The target is ADP-ribose pyrophosphatase from Gammaproteobacteria.

Target sequence: MRREVFQRGDAVAVLPWDMATDELVLIEQLRVGAIRDNDSPWMLELIAGIVEEGESDINVAHREADEEAGCVLGRLESIATFYPSAGACSEQIRLFVGELVSAKPGTIQGLDSEHEDILVHQIPRQTVLAMLDQGQINNGHTLIALYWLARHGERLRAAWLDDQND

Starting minibinder sequence: GYLAVILRRDDDGVLHEYARAPLDSLPDDDERAVSENGGVRLDPGANYLIVIFDAAGERDPTNPRKVIREADVRAPQ

Predicted starting complex, target first:
């Protein structure tokens, strides 16, 4: 029996979390595949990127946070590994929560030749969790990360704040 | 204001982002809106999908922009 699989490199995604303000960094992008009448293709997503040859997951998380969102991260917590579409695609995604050290607010920079217009948002965690409850999050890796945060976030925040004060 | 996103449809029917154009106002014809008001040159005879979003005010992540209008357009000659 022959099976067809789209070969695709692995990705890393990271959710930056500002422990002092209790805010999350999410990016907003237009996703062409989600364009539908009376709906929005502008998705709130984790910072993410393809793992390059010879590159560790930790390095991808730091690099993409800087490149996409101007974020400097400290500690990282691995929260999930999954296949978005294992029946059709080889891609594996590895998810992290990252301690936000610093961030620059993003703006819509207009059109450019690189086909990206990423707006960076820093949003209170409780607001994002309310959006999750209302069905406003529709990206798979973002859903997984936010449900992980809803289950484990208080423990992680307490641990990171305690170590920071020691 | 408004934001037009212009997608080019290739011979296989696959859409590729071609351009984005901020618009101050929204005329009746999407091809005219992006060309005359948005300053986007469309390749003659090519097929596009033009999608219009409301872009007024500061971006609010809790109220995502919805499609206002979309149209398939074949650029003239």

Every structure and binding outcome described here was predicted by computation, and none was measured.

## Mutant 1: E70I

E70I gave a binder predicted to be better than the starting design. Glu70, on the binder's fourth strand, had placed its negative charge near the target's Asp37. Ile70 instead packed against target Ile35, Arg36 and Asp37, while binder Val67 gained contact with target Arg36 and Pro41. Trading repulsion for packing probably explained the gain. This mutant became the incumbent, the design on which further swaps were made.

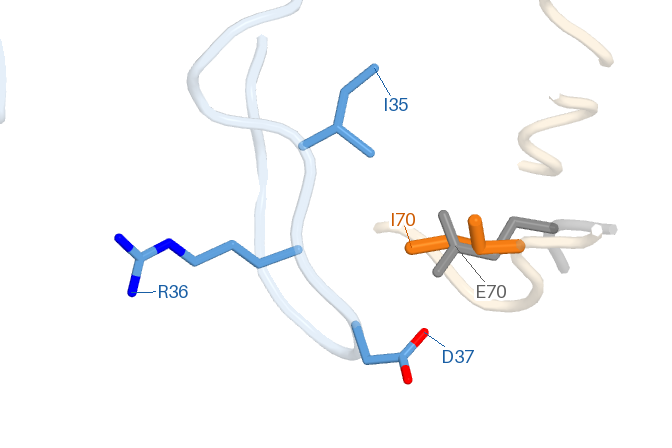
E70I beside target Ile35, Arg36 and Asp37, with the old side chain gray, the new one orange and target residues blue. Throughout, dashed lines are the polar contacts of just the one model drawn; only those that persist from model to model count as bonds in the text.

## Mutant 2: L7V, E17D, R65I

The computed consequence of L7V, E17D and R65I was a large loss in binding, and the incumbent stayed. In the binder's strands, Leu7 had touched target Val32 and Glu17 had sat near the like-charged target Asp117. In its loop, Arg65 had formed a salt bridge with the target's Glu28, hydrogen-bonded to its Ser40 backbone and lain against its Trp42. Losing that arginine was a plausible cause, but the mutant could not be placed reliably on the target.

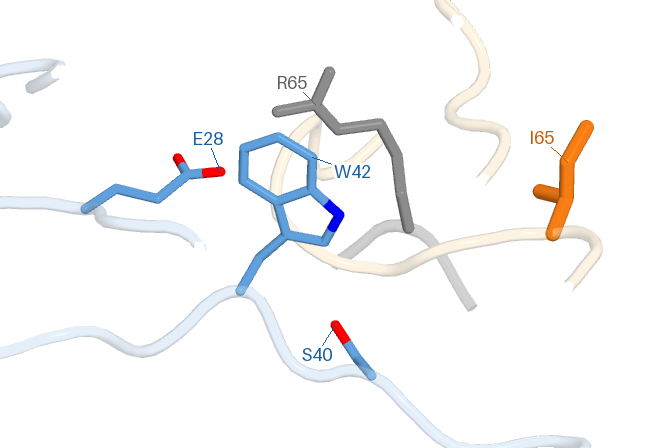
R65I, overlaid on the incumbent's pose, with target Glu28, Ser40 and Trp42.

## Mutant 3: T62E, R65V, I70L

Together, T62E, R65V and I70L were predicted to weaken binding greatly, and were dropped. The binder's loop residue Thr62 had rested on target Met131 and made a backbone hydrogen bond with target Gln136. No trustworthy complex emerged to show new contacts. Glutamate may have suited the nonpolar methionine poorly, valine could not supply Arg65's charge, and leucine changed the shape at position 70, but these effects could not be separated.

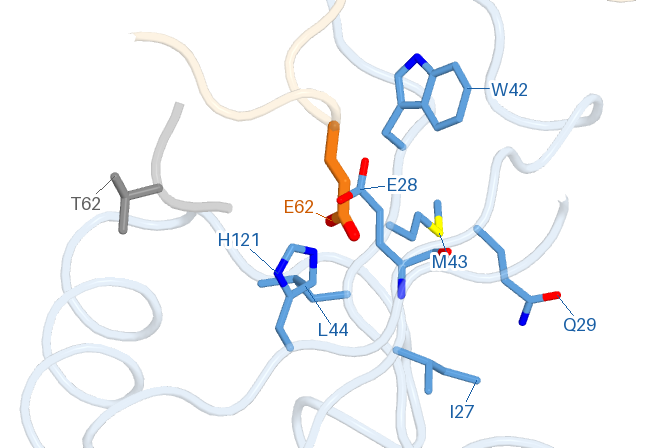
T62E, overlaid on the incumbent's pose, with target residues including Glu28, Trp42, Leu44 and His121.

## Mutant 4: G38A, R65I

With G38A and R65I, the binder was expected to bind far less strongly, so neither was kept. Gly38, in the binder's helix, had made no lasting target contact, and the mutant's position on the target was uncertain. Suspicion again fell on replacing Arg65, since branched, nonpolar isoleucine lacks its reach and charge, although an effect of Ala38 on the fold remained possible.

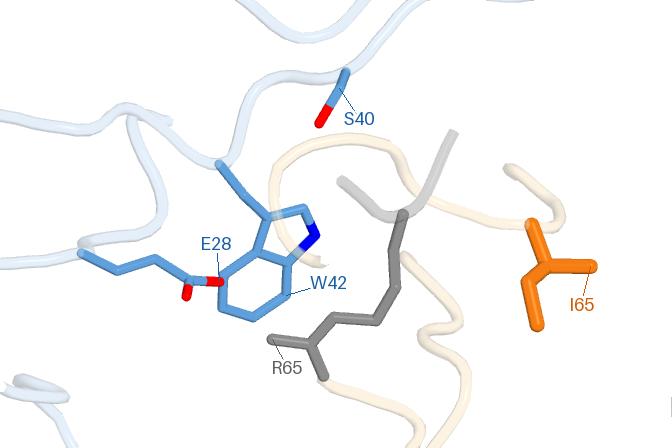
R65I, superimposed on the incumbent's pose, with target Glu28, Ser40 and Trp42.

## Mutant 5: V51L, R65M

V51L and R65M produced a looser modelled binder than the incumbent, and were dropped. On the third strand, Leu51 touched target Ile35 as valine had. Met65 preserved the contacts with target Ser40 and Trp42 but not the salt bridge to Glu28, which binder Arg59 took up. Packing on target Val32, Arg36 and Ile35 thinned elsewhere in the binder. Long, flexible methionine seemed a partial substitute for arginine.

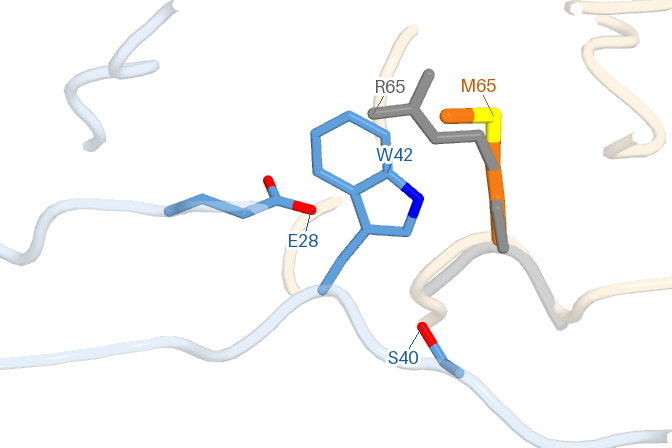
R65M with target Glu28, Ser40 and Trp42.

## Mutant 6: F53A, R59K, P61M

Next came F53A, R59K and P61M, which badly hurt predicted binding and were discarded. Binder Phe53 had covered target Pro41 and Trp42, Arg59 had leaned on target Leu119, and Pro61 had nestled against target Leu44, His121 and Ile123. The mutant had no dependable binding position. Removing an aromatic ring and a loop-stiffening proline could each have contributed.

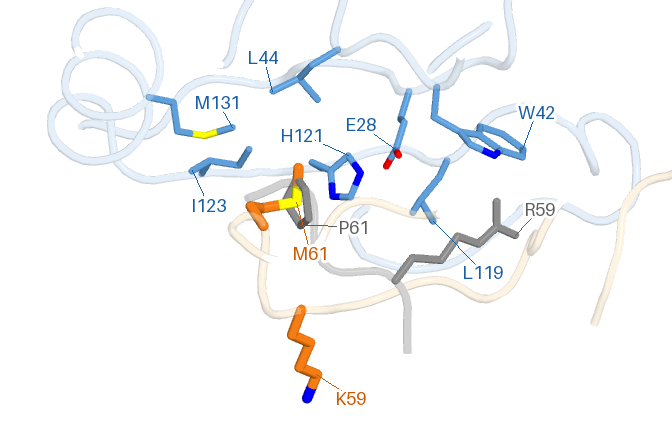
P61M and R59K with target residues including Leu44, Leu119, His121 and Ile123.

## Mutant 7: S35T, N63R

S35T and N63R gave a binder predicted to be far poorer than the incumbent, which stayed. Neither Ser35 in the binder's helix nor Asn63 in its loop had touched the target consistently, and the mutant could not be positioned with confidence. The contacts did not explain this loss.

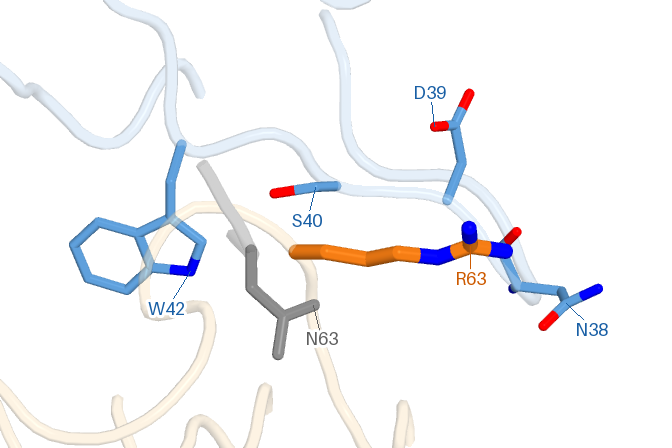
N63R, overlaid on the incumbent's pose, with target Asn38, Asp39, Ser40 and Trp42.

## Mutant 8: P64K, V67P

The computed consequence of P64K and V67P, both in the binder's loop, was a gain in binding. Lys64 kept proline's contact with target Ser40 and also reached target Gln136, packing against it and hydrogen-bonding to its backbone. Val67 had packed along the target's loop and made backbone hydrogen bonds with its Asn38 and Asp39, whereas Pro67, which has no amide hydrogen, only grazed that loop.

Binder Lys66 gained contact with target Asn38, while Ile70 lost target Ile35. Lysine's reach or proline's stiffness may have outweighed the losses. Both swaps entered the incumbent.

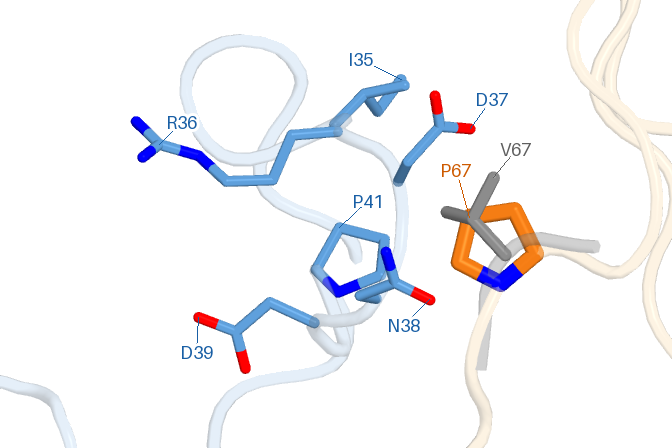
V67P with target Ile35, Arg36, Asp37, Asn38, Asp39 and Pro41.

## Mutant 9: L3F, K66Y

L3F and K66Y were predicted to weaken binding, and were not kept. On the first strand, Phe3 retained leucine's contact with target Trp42 and added target Leu111 and Ser113. Tyr66 lay against target Asn38 and Asp39 as lysine had. Binder Arg20, however, came off Trp42. Crowding there, or the loss of a positive charge beside Asp39, may have cost more than the added packing returned.

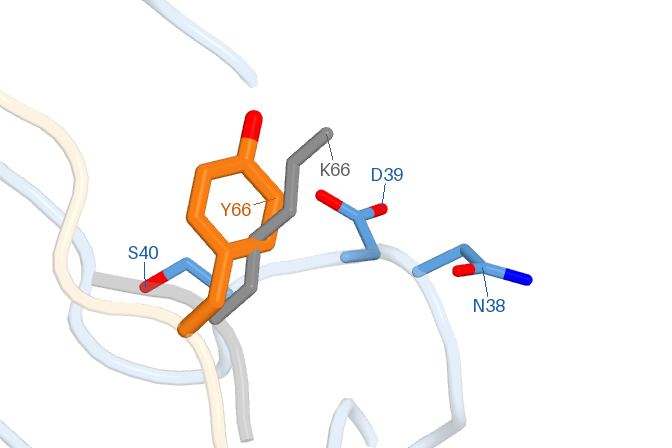
K66Y with target Asn38, Asp39 and Ser40.

## Mutant 10: E58K, P61R, R65K

With E58K, P61R and R65K in its loop, the binder was expected to bind much less strongly, and the incumbent stood. Lys58 lost glutamate's faint contact with target Glu28 and Leu119. Arg61 merely brushed the patch that proline had occupied, and Lys65 skimmed target Ser40, Pro41 and Trp42 without a salt bridge. Binder Lys64 also left target Gln136. In this combination, positive charge at position 65 was apparently not enough to seat the loop.

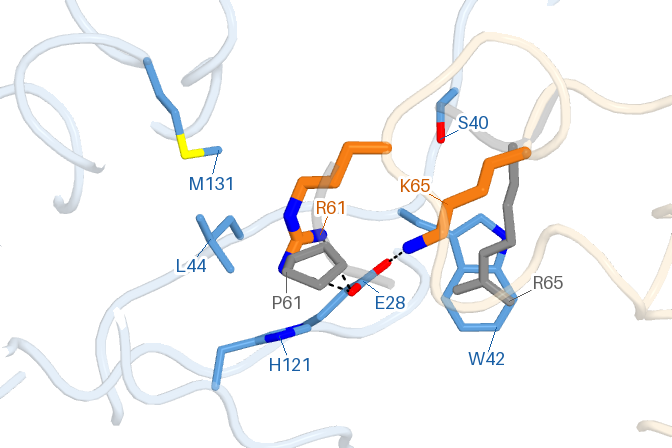
P61R and R65K, with the old binder overlaid on the new pose, near target Glu28, Trp42, Leu44 and His121.

## Mutant 11: L7V, A21V, A56S

L7V, A21V and A56S produced a tighter modelled binder, which became the incumbent. Val7 touched target Val32 as leucine had, and binder positions 21 and 56 had no persistent target contact before or after. Binder Ile70 regained target Ile35, perhaps through a small change in seating, but no single swap could be credited. The result also suggested that L7V had not been the main trouble in mutant 2.

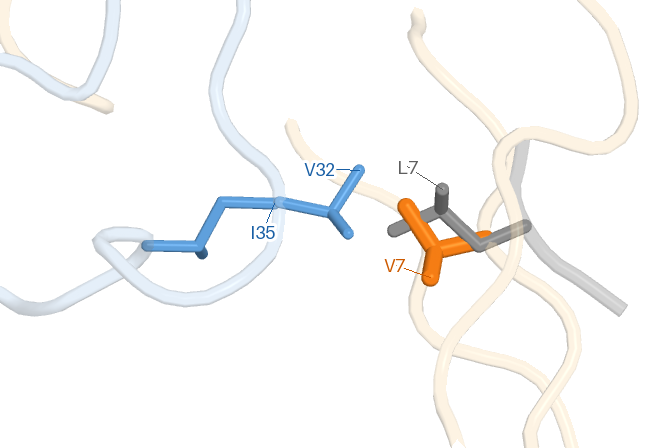
L7V with target Val32 and Ile35.

## Mutant 12: E17L, F53L, K66R

Next came E17L, F53L and K66R, which sharply reduced predicted binding and were dropped. Binder position 17 remained marginal, and Arg66 kept lysine's contacts with target Asn38 and Asp39. Leu53 still touched target Trp42 but lost Pro41, and binder Leu3 and Arg20 both came off Trp42. Gains by binder Arg59 and Thr62 did not compensate. Phenylalanine's ring may have organized the packing around the tryptophan.

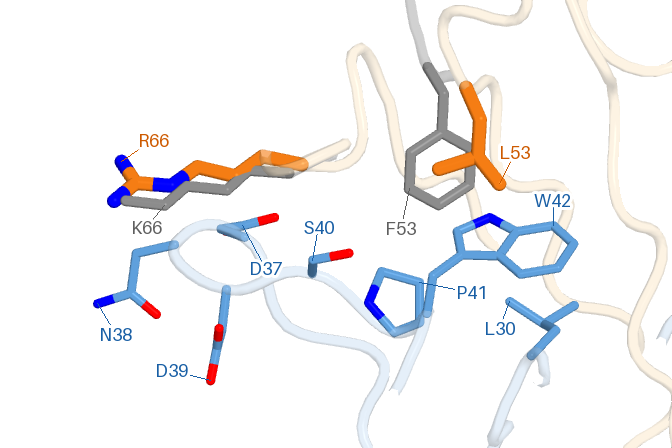
K66R and F53L with target residues including Asn38, Asp39, Pro41 and Trp42.

## Mutant 13: V5I

V5I gave a binder predicted to be about on par with the incumbent, which was retained. On the first strand, Ile5 kept valine's contact with target Leu30 and, being a carbon larger, also reached target Trp42. The salt bridge to target Glu28 passed from binder Arg65 to Arg59. There seemed to be room for the extra carbon, but no net benefit.

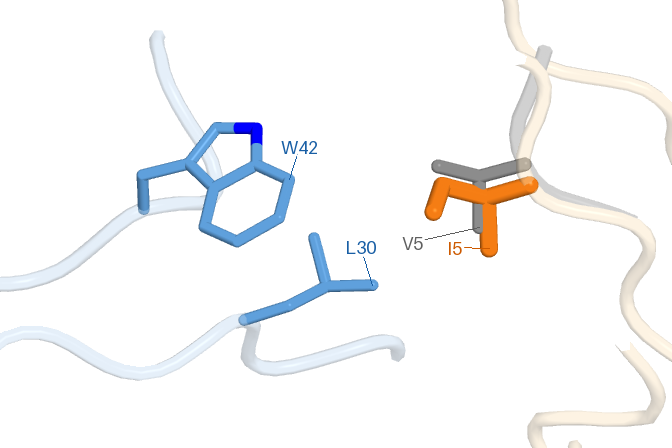
V5I with target Leu30 and Trp42.

## Mutant 14: R20I

The computed consequence of R20I was a loss in binding, so arginine stayed. From the second strand, Arg20 had lain against target Trp42 and formed a salt bridge with target Asp117. Ile20 touched target Leu30 and Asp117 but could not pair with the charge. Binder Tyr18 gained packing, while Val7, Lys64 and Arg65 lost contacts. This site appeared to favor a long side chain with a positive tip.

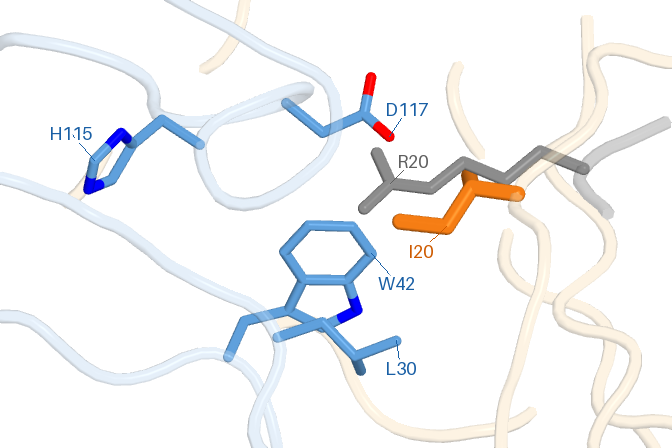
R20I with target Leu30, Trp42, His115 and Asp117.

## Mutant 15: P61Q

P61Q alone was predicted to weaken binding, and was not kept. Gln61 held on to target Ile123 and reached Met131, but gave up proline's contacts with target Leu44 and His121. Further along the binder's loop, Lys64 lost target Gln136, and Arg65 ceded target Glu28 to Arg59. The compact proline ring probably both fitted this largely nonpolar patch and shaped the loop, consistent with the earlier mutants carrying methionine or arginine here.

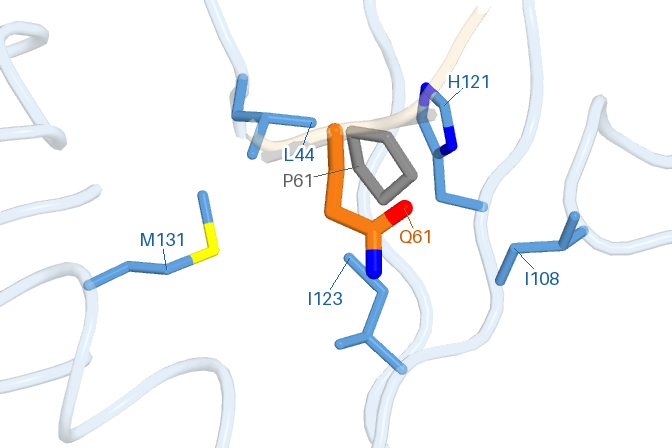
P61Q with target Leu44, Ile108, His121, Ile123 and Met131.

## Mutant 16: Y18W, E58K

With Y18W and E58K, the binder was expected to bind about as strongly as before, and the incumbent stayed. Neither aromatic residue at binder position 18 engaged the target steadily, and Lys58 gave up only glancing contact with target Glu28 and Leu119. Both positions seemed peripheral, which pointed to the other swaps as the likelier problem in mutant 10.

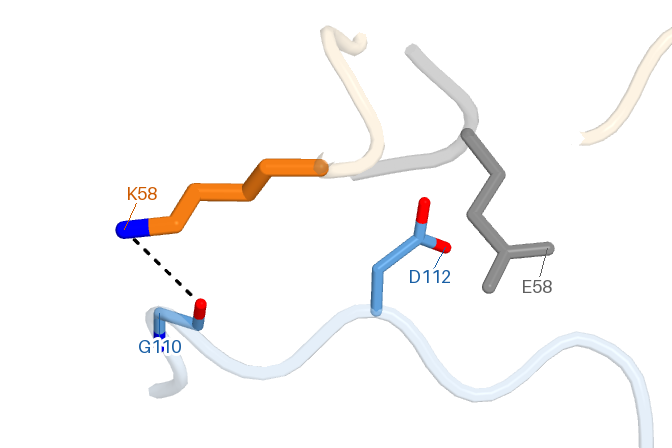
E58K, with the old binder overlaid on the new pose, near target Gly110 and Asp112.

## Mutant 17: R59S, P61Q, K66R

R59S, P61Q and K66R produced a far looser modelled binder, and were discarded. Arg59 had lightly touched target Gly106, Ile108, Leu119 and His121, but now neither Ser59 nor Gln61 held a stable contact. Arg66 stayed against target Asn38 and Asp39, binder Asn63 hydrogen-bonded to target Glu28, and Lys64 lost target Ser40. The loss exceeded that from P61Q alone, perhaps because Arg59 could no longer support the altered loop.

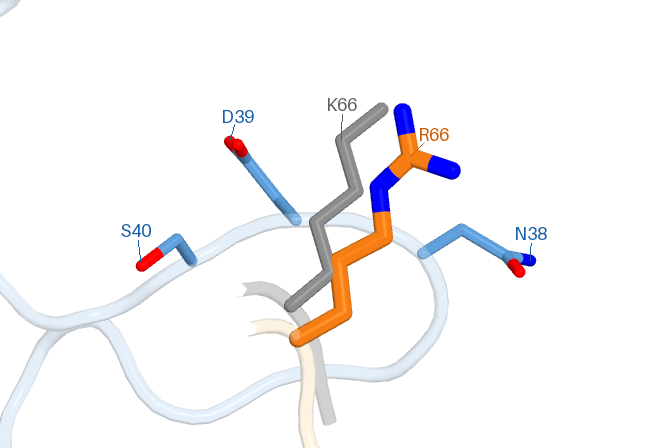
K66R with target Asn38, Asp39 and Ser40.

## Mutant 18: F53Y

Next came F53Y, which hurt predicted binding and was not kept. Tyr53 covered target Pro41 and Trp42 as phenylalanine had. Elsewhere, binder Leu15 lost target Val32, Ile70 lost target Ile35 and Arg65 lost its salt bridge, although Arg59, Thr62 and Lys64 gained polar contacts. The added hydroxyl may have fitted poorly in these nonpolar surroundings and shifted the binder.

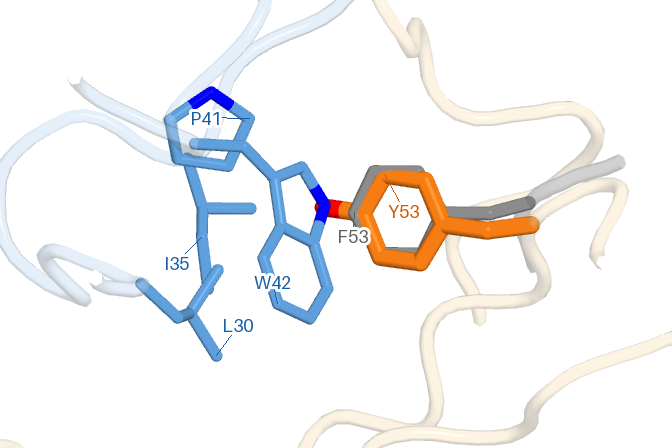
F53Y with target Leu30, Ile35, Pro41 and Trp42.

## What the predictions favor

The best design was mutant 11, carrying L7V, A21V, A56S, P64K, V67P and E70I. It was predicted to bind far better than the starting design, with a confidently modelled interface.

Final sequence: GYLAVIVRRDDDGVLHEYARVPLDSLPDDDERAVSENGGVRLDPGANYLIVIFDASGERDPTNKRKPIRIADVRAPQ

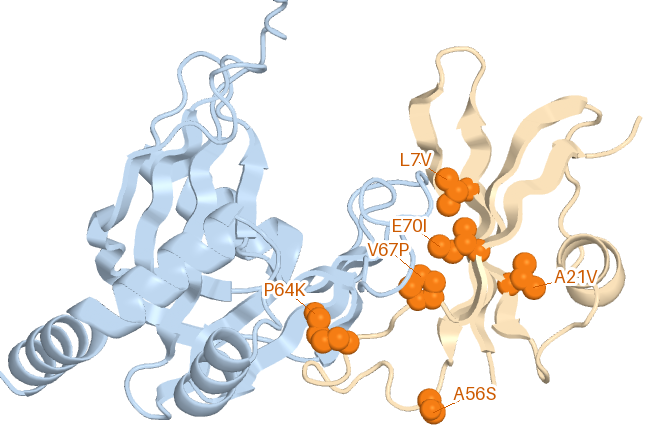
The final complex, with the target pale blue, the binder pale orange and side chains that differ from the start as orange spheres.

On the binder's strands, the predictions favored a mostly nonpolar face. Leu3 and Phe53 met target Trp42, while aliphatic side chains at positions 5, 7, 15 and 51 covered target Leu30, Val32 and Ile35. Ile70 suited the target's loop from Ile35 to Asp37, and Arg20 combined packing on Trp42 with a salt bridge to target Asp117.

In the binder's loop, they favored compact Pro61 against target Leu44, His121 and Ile123, and long, charged Arg65 across target Glu28, Ser40 and Trp42. Thr62 met target Met131, Lys66 lay along target Asn38 and Asp39, and Lys64, introduced together with Pro67, reached target Gln136.

The predictions argued against an acid at position 70, isoleucine at 20, tyrosine at 53 and glutamine at 61. Every mutant that replaced Phe53, Pro61 or Arg65 fared worse, although Arg65 was never swapped alone.